Tuning a helical minibinder against a RelE/ParE family toxin

The starting design is a 64-residue minibinder that lays its first and third helices against a type II toxin-antitoxin system RelE/ParE family toxin from Planctomycetota, possibly one domain of it.

Target: MSLRLVILPRAELDVAAIFNYIHERNAKGALDWLTAFEVASTKTVNFPESYSLAPEDLSLNRQVRQFFFRTRKGHMYRGLFVVVGDELRVLRVRGKGQPPLAEDELDDSE

Starting binder: MRSLVLEFLDSVYEYVKEVVGGDDSDEFKRFERYYRIAVSSSSGSVSFRIFIKLAVRVRRELKE

Predicted structure:
């Protein structure tokens, strides 16, 4: 396998924000959430083309794909990613019910 | 500034350290090293991903 998983800066902020929000209420639950994120994101490098295109890609046509994850009793979350060269780049992490992202919110550089 | 990310790193580190009870294992020492790298980084580093991976691994190994 040649793809390297990279979490881009805006996705780092997303992960931190969600984790911190959960952690204020439930430290164990926050770690469970982080575990779900780590497991799901790591799996994407195996067969990235098997993941559906994100709704945001309809207007971008840049092959932005998504993966989903949750804890047993938690809300559904999704990670948005692209494959660039030998990297799988996680662009953003969001709750499933949030509105689609605008083009400038999906910068895949760096 | 990275105050949001630093809060995340500190919270993860302190929770895992508390659960492990100050383990001297090679796995915990490596996790601690990447915590320090991540805290000192300016942004968007590979160390963020590795820190998360190690946090998850160290926590899981305690649940055997």
């Amino acid at each position: 396998m040649s793809l390297r998983l990279v979490i881009l800066p805006r996705a780092e902020l997303d992960v931190a924000a969600i984790f911190n929000y959960i952690h204020e209420r439930n430290a164990k639950g926050a770690l469970d959430w982080l575990t779900a994120f780590e497991v799901a994101s790591t799996k994407t490098v195996n067969f990235p083309e098997s993941y559906s295109l994100a709704p945001e890609d309809l207007s971008l046509n840049r092959q932005v794909r998504q993966f989903f994850f949750r804890t047993r009793k938690g809300h559904m979350y999704r990670g948005l990613f692209v494959v660039v060269g030998d990297e799988l780049r996680v662009l953003r992490v969001r709750g499933k019910g949030q509105p689609p992202l605008a083009e400038d919110e999906l910068d895949d550089s760096e | 500034m990275r105050s949001l990310v630093l809060e995340f790193l500190d919270s993860v580190y302190e929770y895992v350290k508390e659960v492990v009870g100050g383990d001297d294992s090679d796995e915990f020492k490596r996790f601690e090293r990447y915590y320090r790298i991540a805290v000192s980084s300016s942004s968007g580093s590979v160390s963020f991903r590795i820190f998360i991976k190690l946090a998850v691994r160290v926590r899981r190994e305690l649940k055997e």

Binder helix 1 runs along the target's helical residues from V15 to L34, while helix 3 reaches from the target's strand at L5 and I7 to its K28 and D32. All structures and outcomes here are computed predictions, with no binding measured. Each step mutates the best design so far and is compared with it.

Q: Binder S11 rests against target H23, while R59 touches target L31 and salt-bridges D32, close to the like-charged K28. What do S11G and R59Y do?

A: They bring a predicted gain, and both are kept. G11 makes a backbone hydrogen bond to H23, and Y59 retains L31 and hydrogen-bonds to D32. Binder F8, Y15 and V16 also add contacts. Closer helix approach and less charge repulsion could both contribute.

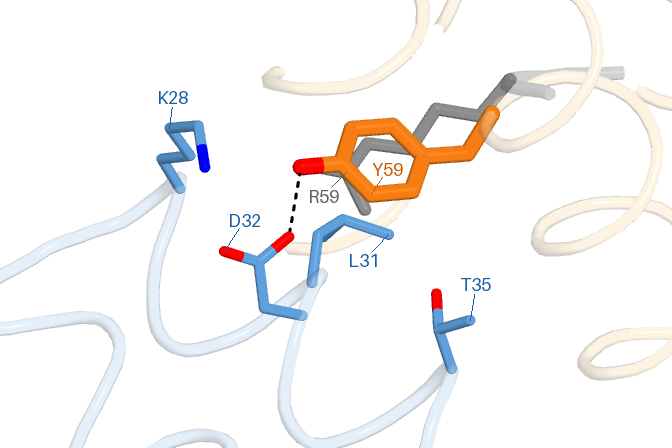
R59Y beside target K28, L31 and D32, with the old side chain gray, the new one orange and target residues blue. Only one of the repeated predictions is pictured each time, with dashes for its possible hydrogen bonds; a bond that most other predictions lack is treated as absent in the text.

Q: Binder F8 covers target V15, A16, F19 and L34, and Y15 covers target A27, K28 and L31. How do F8L and Y15A fare?

A: The predicted loss is large. L8 reaches only A16 and F19, A15 trades K28 for H23, and backbone hydrogen bonds to target N20 and H23 vanish. The smaller side chains probably underfill this surface.

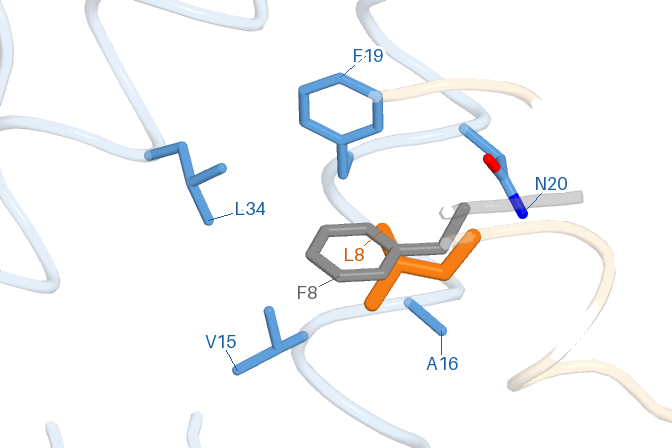
F8L with target V15, A16, F19 and L34.

Q: Binder V12 sits on target F19 and L34, Y15 lies over target A27, K28 and L31, and K63 grazes target D32. What about V12R, Y15W and K63H?

A: Together they are predicted to be severely damaging, leaving no reliable binding pose. A long, charged arginine at a hydrophobic site is a plausible cause, though it is not tested alone.

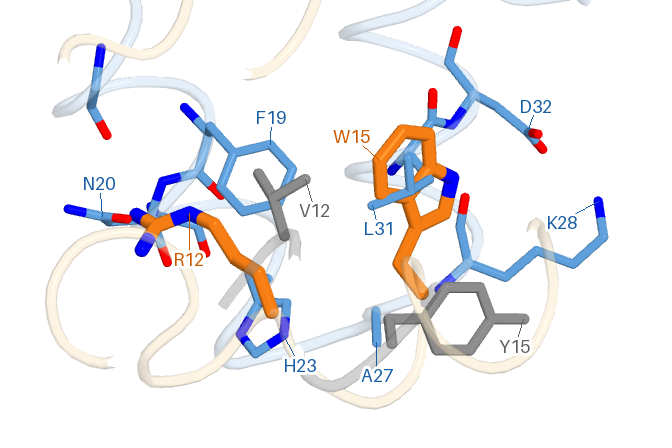
Y15W and V12R, overlaid on the earlier pose, near target F19, A27, K28 and L31.

Q: Binder I52 and V56 both contact target L34 and E38, and V56 also meets T35. What follows from I52M and V56R?

A: A large predicted loss follows, and the binder cannot be placed with confidence. Arginine might seem a natural partner for E38, but these longer side chains may not fit between the helices.

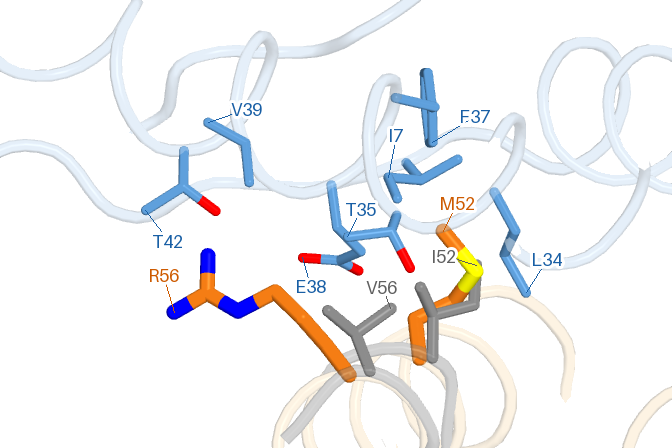
I52M and V56R beside target L34, T35 and E38.

Q: Binder L4 touches target A16 and A17, F8 spans target V15 to L34, and F48 lies on target I7, E12 and V15. What happens with L4S, F8I and F48H?

A: This set is predicted to be very damaging, and the binder shifts. S4 only brushes A16, I8 holds just A16 and F19, and H48 finds no stable contact. Removing so much hydrophobic surface likely loosens both helices.

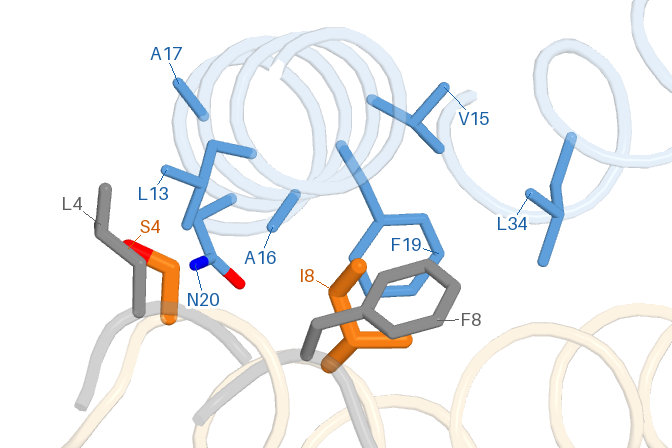
F8I and L4S near target A16, A17, F19 and L34.

Q: Binder L4 lies on target A16 and A17, and R60 leans on target T35. Where do L4E and R60P lead?

A: They lead to a steep predicted loss. E4 keeps A17 and the backbone hydrogen bond to target N20 but gives up A16, while P60 leaves T35. Proline probably disturbs helix 3, and glutamate is a poor match for alanines.

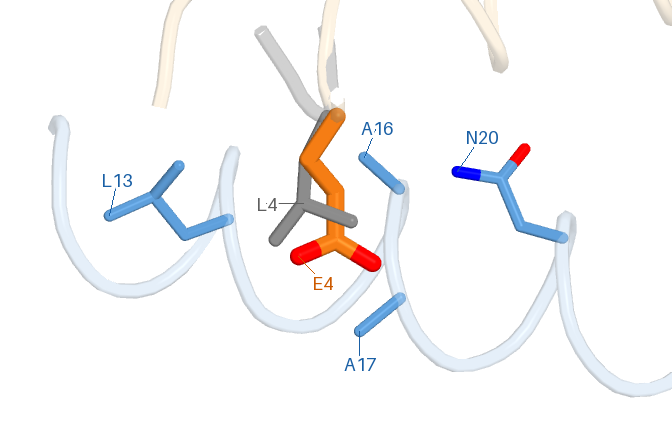
L4E facing target A16, A17 and N20.

Q: Binder V12 contacts target F19 and L34, and Y15 contacts target A27, K28 and L31. What is the effect of V12A with Y15W?

A: The pair is predicted to be highly damaging. W15 keeps the tyrosine's partners, but A12 loses L34, and binder G11 loses its hydrogen bond. Alanine may leave a gap, or tryptophan may push the helix outward.

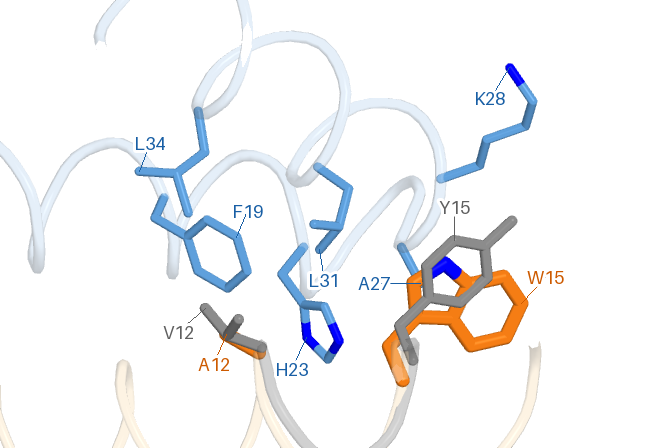
Y15W and V12A with target F19, A27, K28, L31 and L34.

Q: Binder F48 covers target I7, E12 and V15, while R49 touches target L5 and I7 and hydrogen-bonds to the L5 backbone. How do F48W and R49L compare?

A: They give a predicted loss. W48 keeps the same partners, but L49 holds only L5. A new salt bridge from binder K53 to target E38 does not compensate. Possibly the bigger ring crowds its neighbour away from I7.

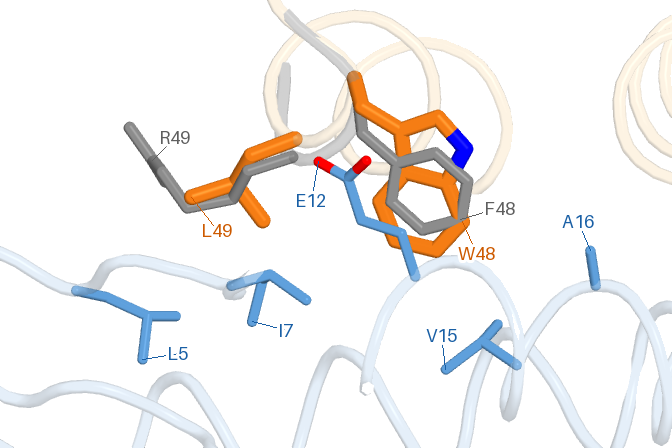
F48W and R49L near target L5, I7, E12 and V15.

Q: Binder V12 and V56 share target L34, and F48 rests on target I7, E12 and V15. What comes of V12L, F48Y and V56I?

A: Conservative as they look, they cause a large predicted loss, with no dependable pose. Each adds a little bulk, which suggests a tight fit somewhere among these sites.

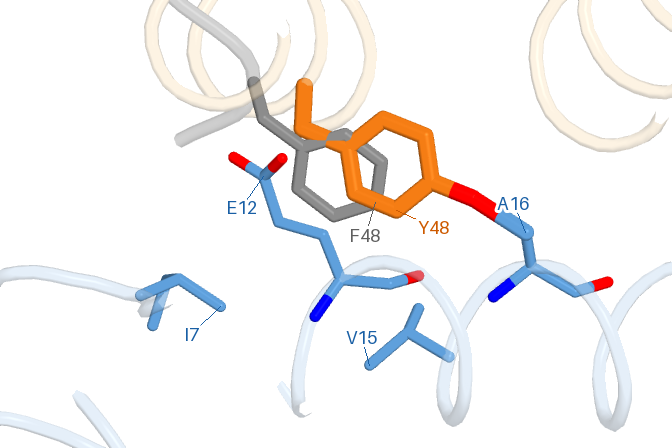
F48Y beside target I7, E12 and V15.

Q: Binder M1 has no lasting contact, R49 lies along target L5 and I7, and K53 skims target E38. What do M1S, R49L and K53Q do?

A: They are predicted to be advantageous, and all three carry forward. S1 brushes target L13, Q53 settles against E38, and L49 covers both L5 and I7. Leucine plausibly suits this nonpolar strand patch. Its presence here also casts suspicion on F48W in the earlier pairing.

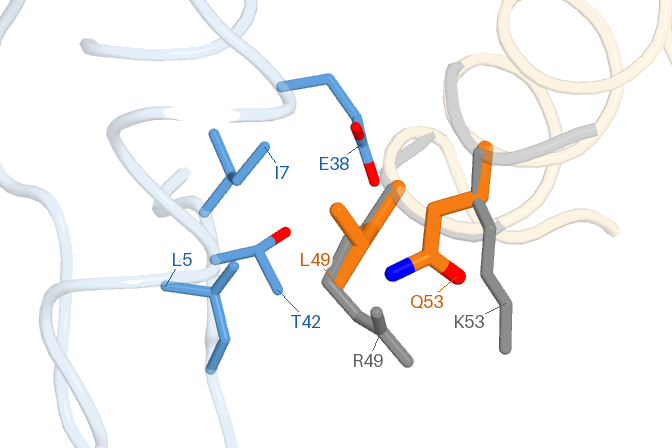
R49L and K53Q with target L5, I7 and E38.

Q: Binder E7 touches target N20, and I52 touches target L34 and E38. How do E7K and I52V turn out?

A: They are predicted to be tolerated, with no real change, and are not kept. K7 adds a salt bridge to target E24, and V52 retains both partners. Binder F8 and F48 each lose a contact, perhaps offsetting the new charge pair.

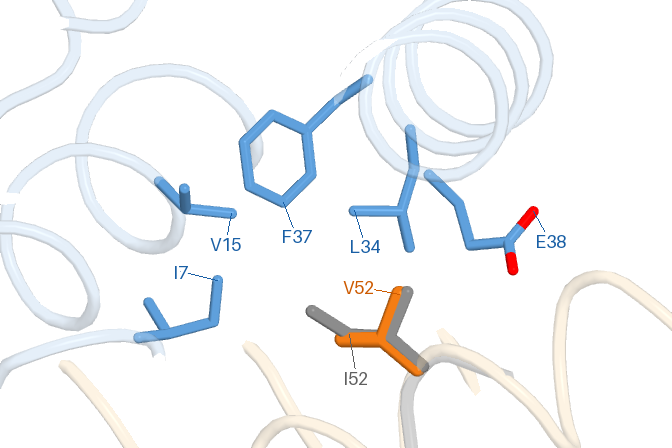
I52V beside target L34 and E38.

Q: Binder V5 grazes target L13 and A16, S45 makes no steady contact, and F48 sits on target I7, E12 and V15. What about V5M, S45T and F48W?

A: The result is a heavy predicted loss. M5 rests more fully on L13 and A16, T45 stays unengaged, and W48 adds a hydrogen bond to E12, while binder V12 loses target L34. These contacts hardly explain so large a drop.

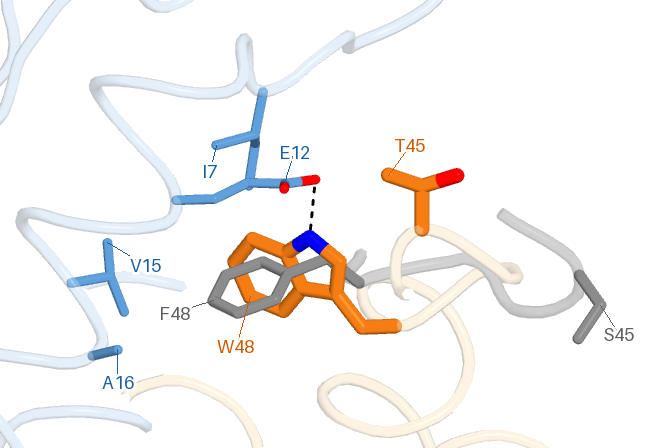
F48W and S45T near target I7, E12 and V15.

Q: Binder G44 is a loop residue with no regular contact, and F48 meets target I7, E12 and V15. What happens with G44S and F48W?

A: They are predicted to be strongly damaging, and no trustworthy pose emerges. Every variant carrying W48 has lost ground, suggesting the ring is too large, although the loop may also need glycine's flexibility.

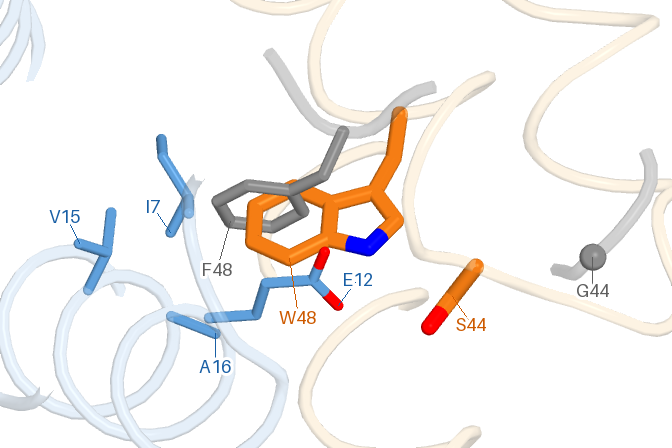
F48W and G44S, overlaid on the earlier pose, near target I7, E12 and V15.

Q: Binder V5 brushes target L13 and A16, F8 spans target V15 to L34, and Y59 engages target L31 and D32. How do V5L, F8M and Y59F fare?

A: A predicted loss results. L5 meets target E12 and L13, and M8 preserves the phenylalanine's partners, but F59 cannot hydrogen-bond to D32. Binder V12 and V16 slip off target L34 and L31. Both the missing hydroxyl and looser packing may matter.

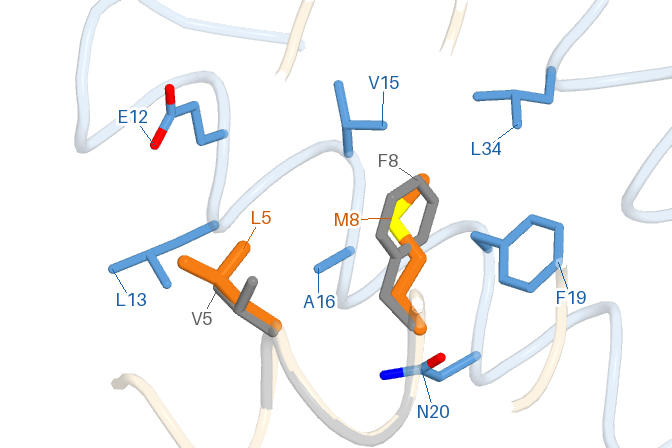
F8M and V5L with target E12, L13, V15, F19 and L34.

Q: Binder V12 lies on target F19 and L34, and L49 on target L5 and I7. What follows from V12F and L49D?

A: The predicted loss is severe, and the binder's placement becomes uncertain. Phenylalanine may overfill the valine's site, while aspartate brings charge to a nonpolar patch.

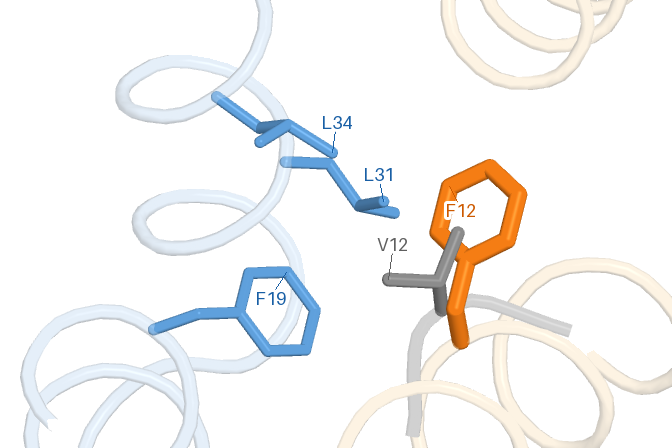
V12F near target F19, L31 and L34.

Q: Binder I52 contacts target L34 and E38, while Y59 touches target L31 and hydrogen-bonds to D32. What do I52V and Y59R do?

A: They are predicted to be damaging. V52 keeps its partners, and R59 salt-bridges D32 and hydrogen-bonds to target T35 and the L31 backbone. However, it sits near target K28 again, and binder L4, V12 and V16 lose contacts. Since I52V was tolerated alongside E7K, arginine is the likelier cause.

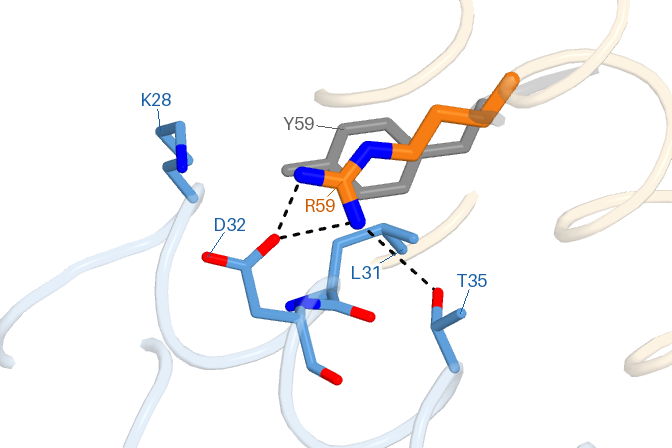
Y59R beside target K28, L31, D32 and T35.

The best design overall carries M1S, S11G, R49L, K53Q and R59Y. It shows a large predicted gain over the start, with a confidently modelled interface.

Final binder: SRSLVLEFLDGVYEYVKEVVGGDDSDEFKRFERYYRIAVSSSSGSVSFLIFIQLAVRVYRELKE

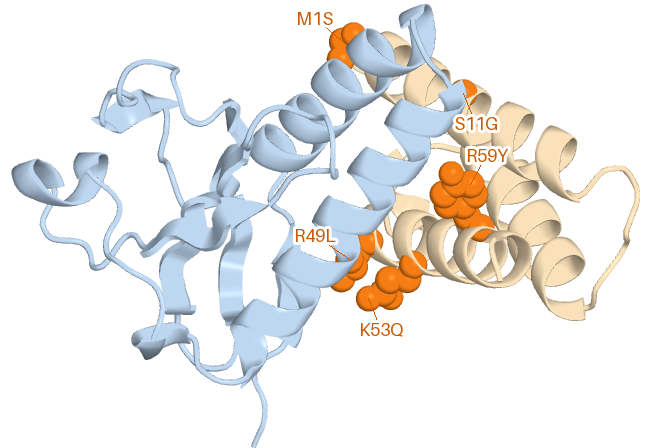
The final complex, with the target pale blue, the binder pale orange and side chains that differ from the start as orange spheres.

The predictions favor closely fitted hydrophobic side chains, though mutations always came in groups, so single-position preferences are inferences. On binder helix 1, that means L4 against target A16 and A17, F8 and the compact V12 over target F19 and L34, G11 beside target H23, and Y15 over target A27, K28 and L31.

On helix 3, they favor F48 and L49 over the target's L5, I7 and V15, small branched side chains at 52 and 56 against target L34, Q53 by target E38, and Y59 joining target L31 and D32. They disfavor extra bulk at binder positions 12, 48 and 56, smaller side chains at 8, charge on the nonpolar patches, and proline in helix 3. Added salt bridges and hydrogen bonds bring no predicted gain when the surrounding packing slips.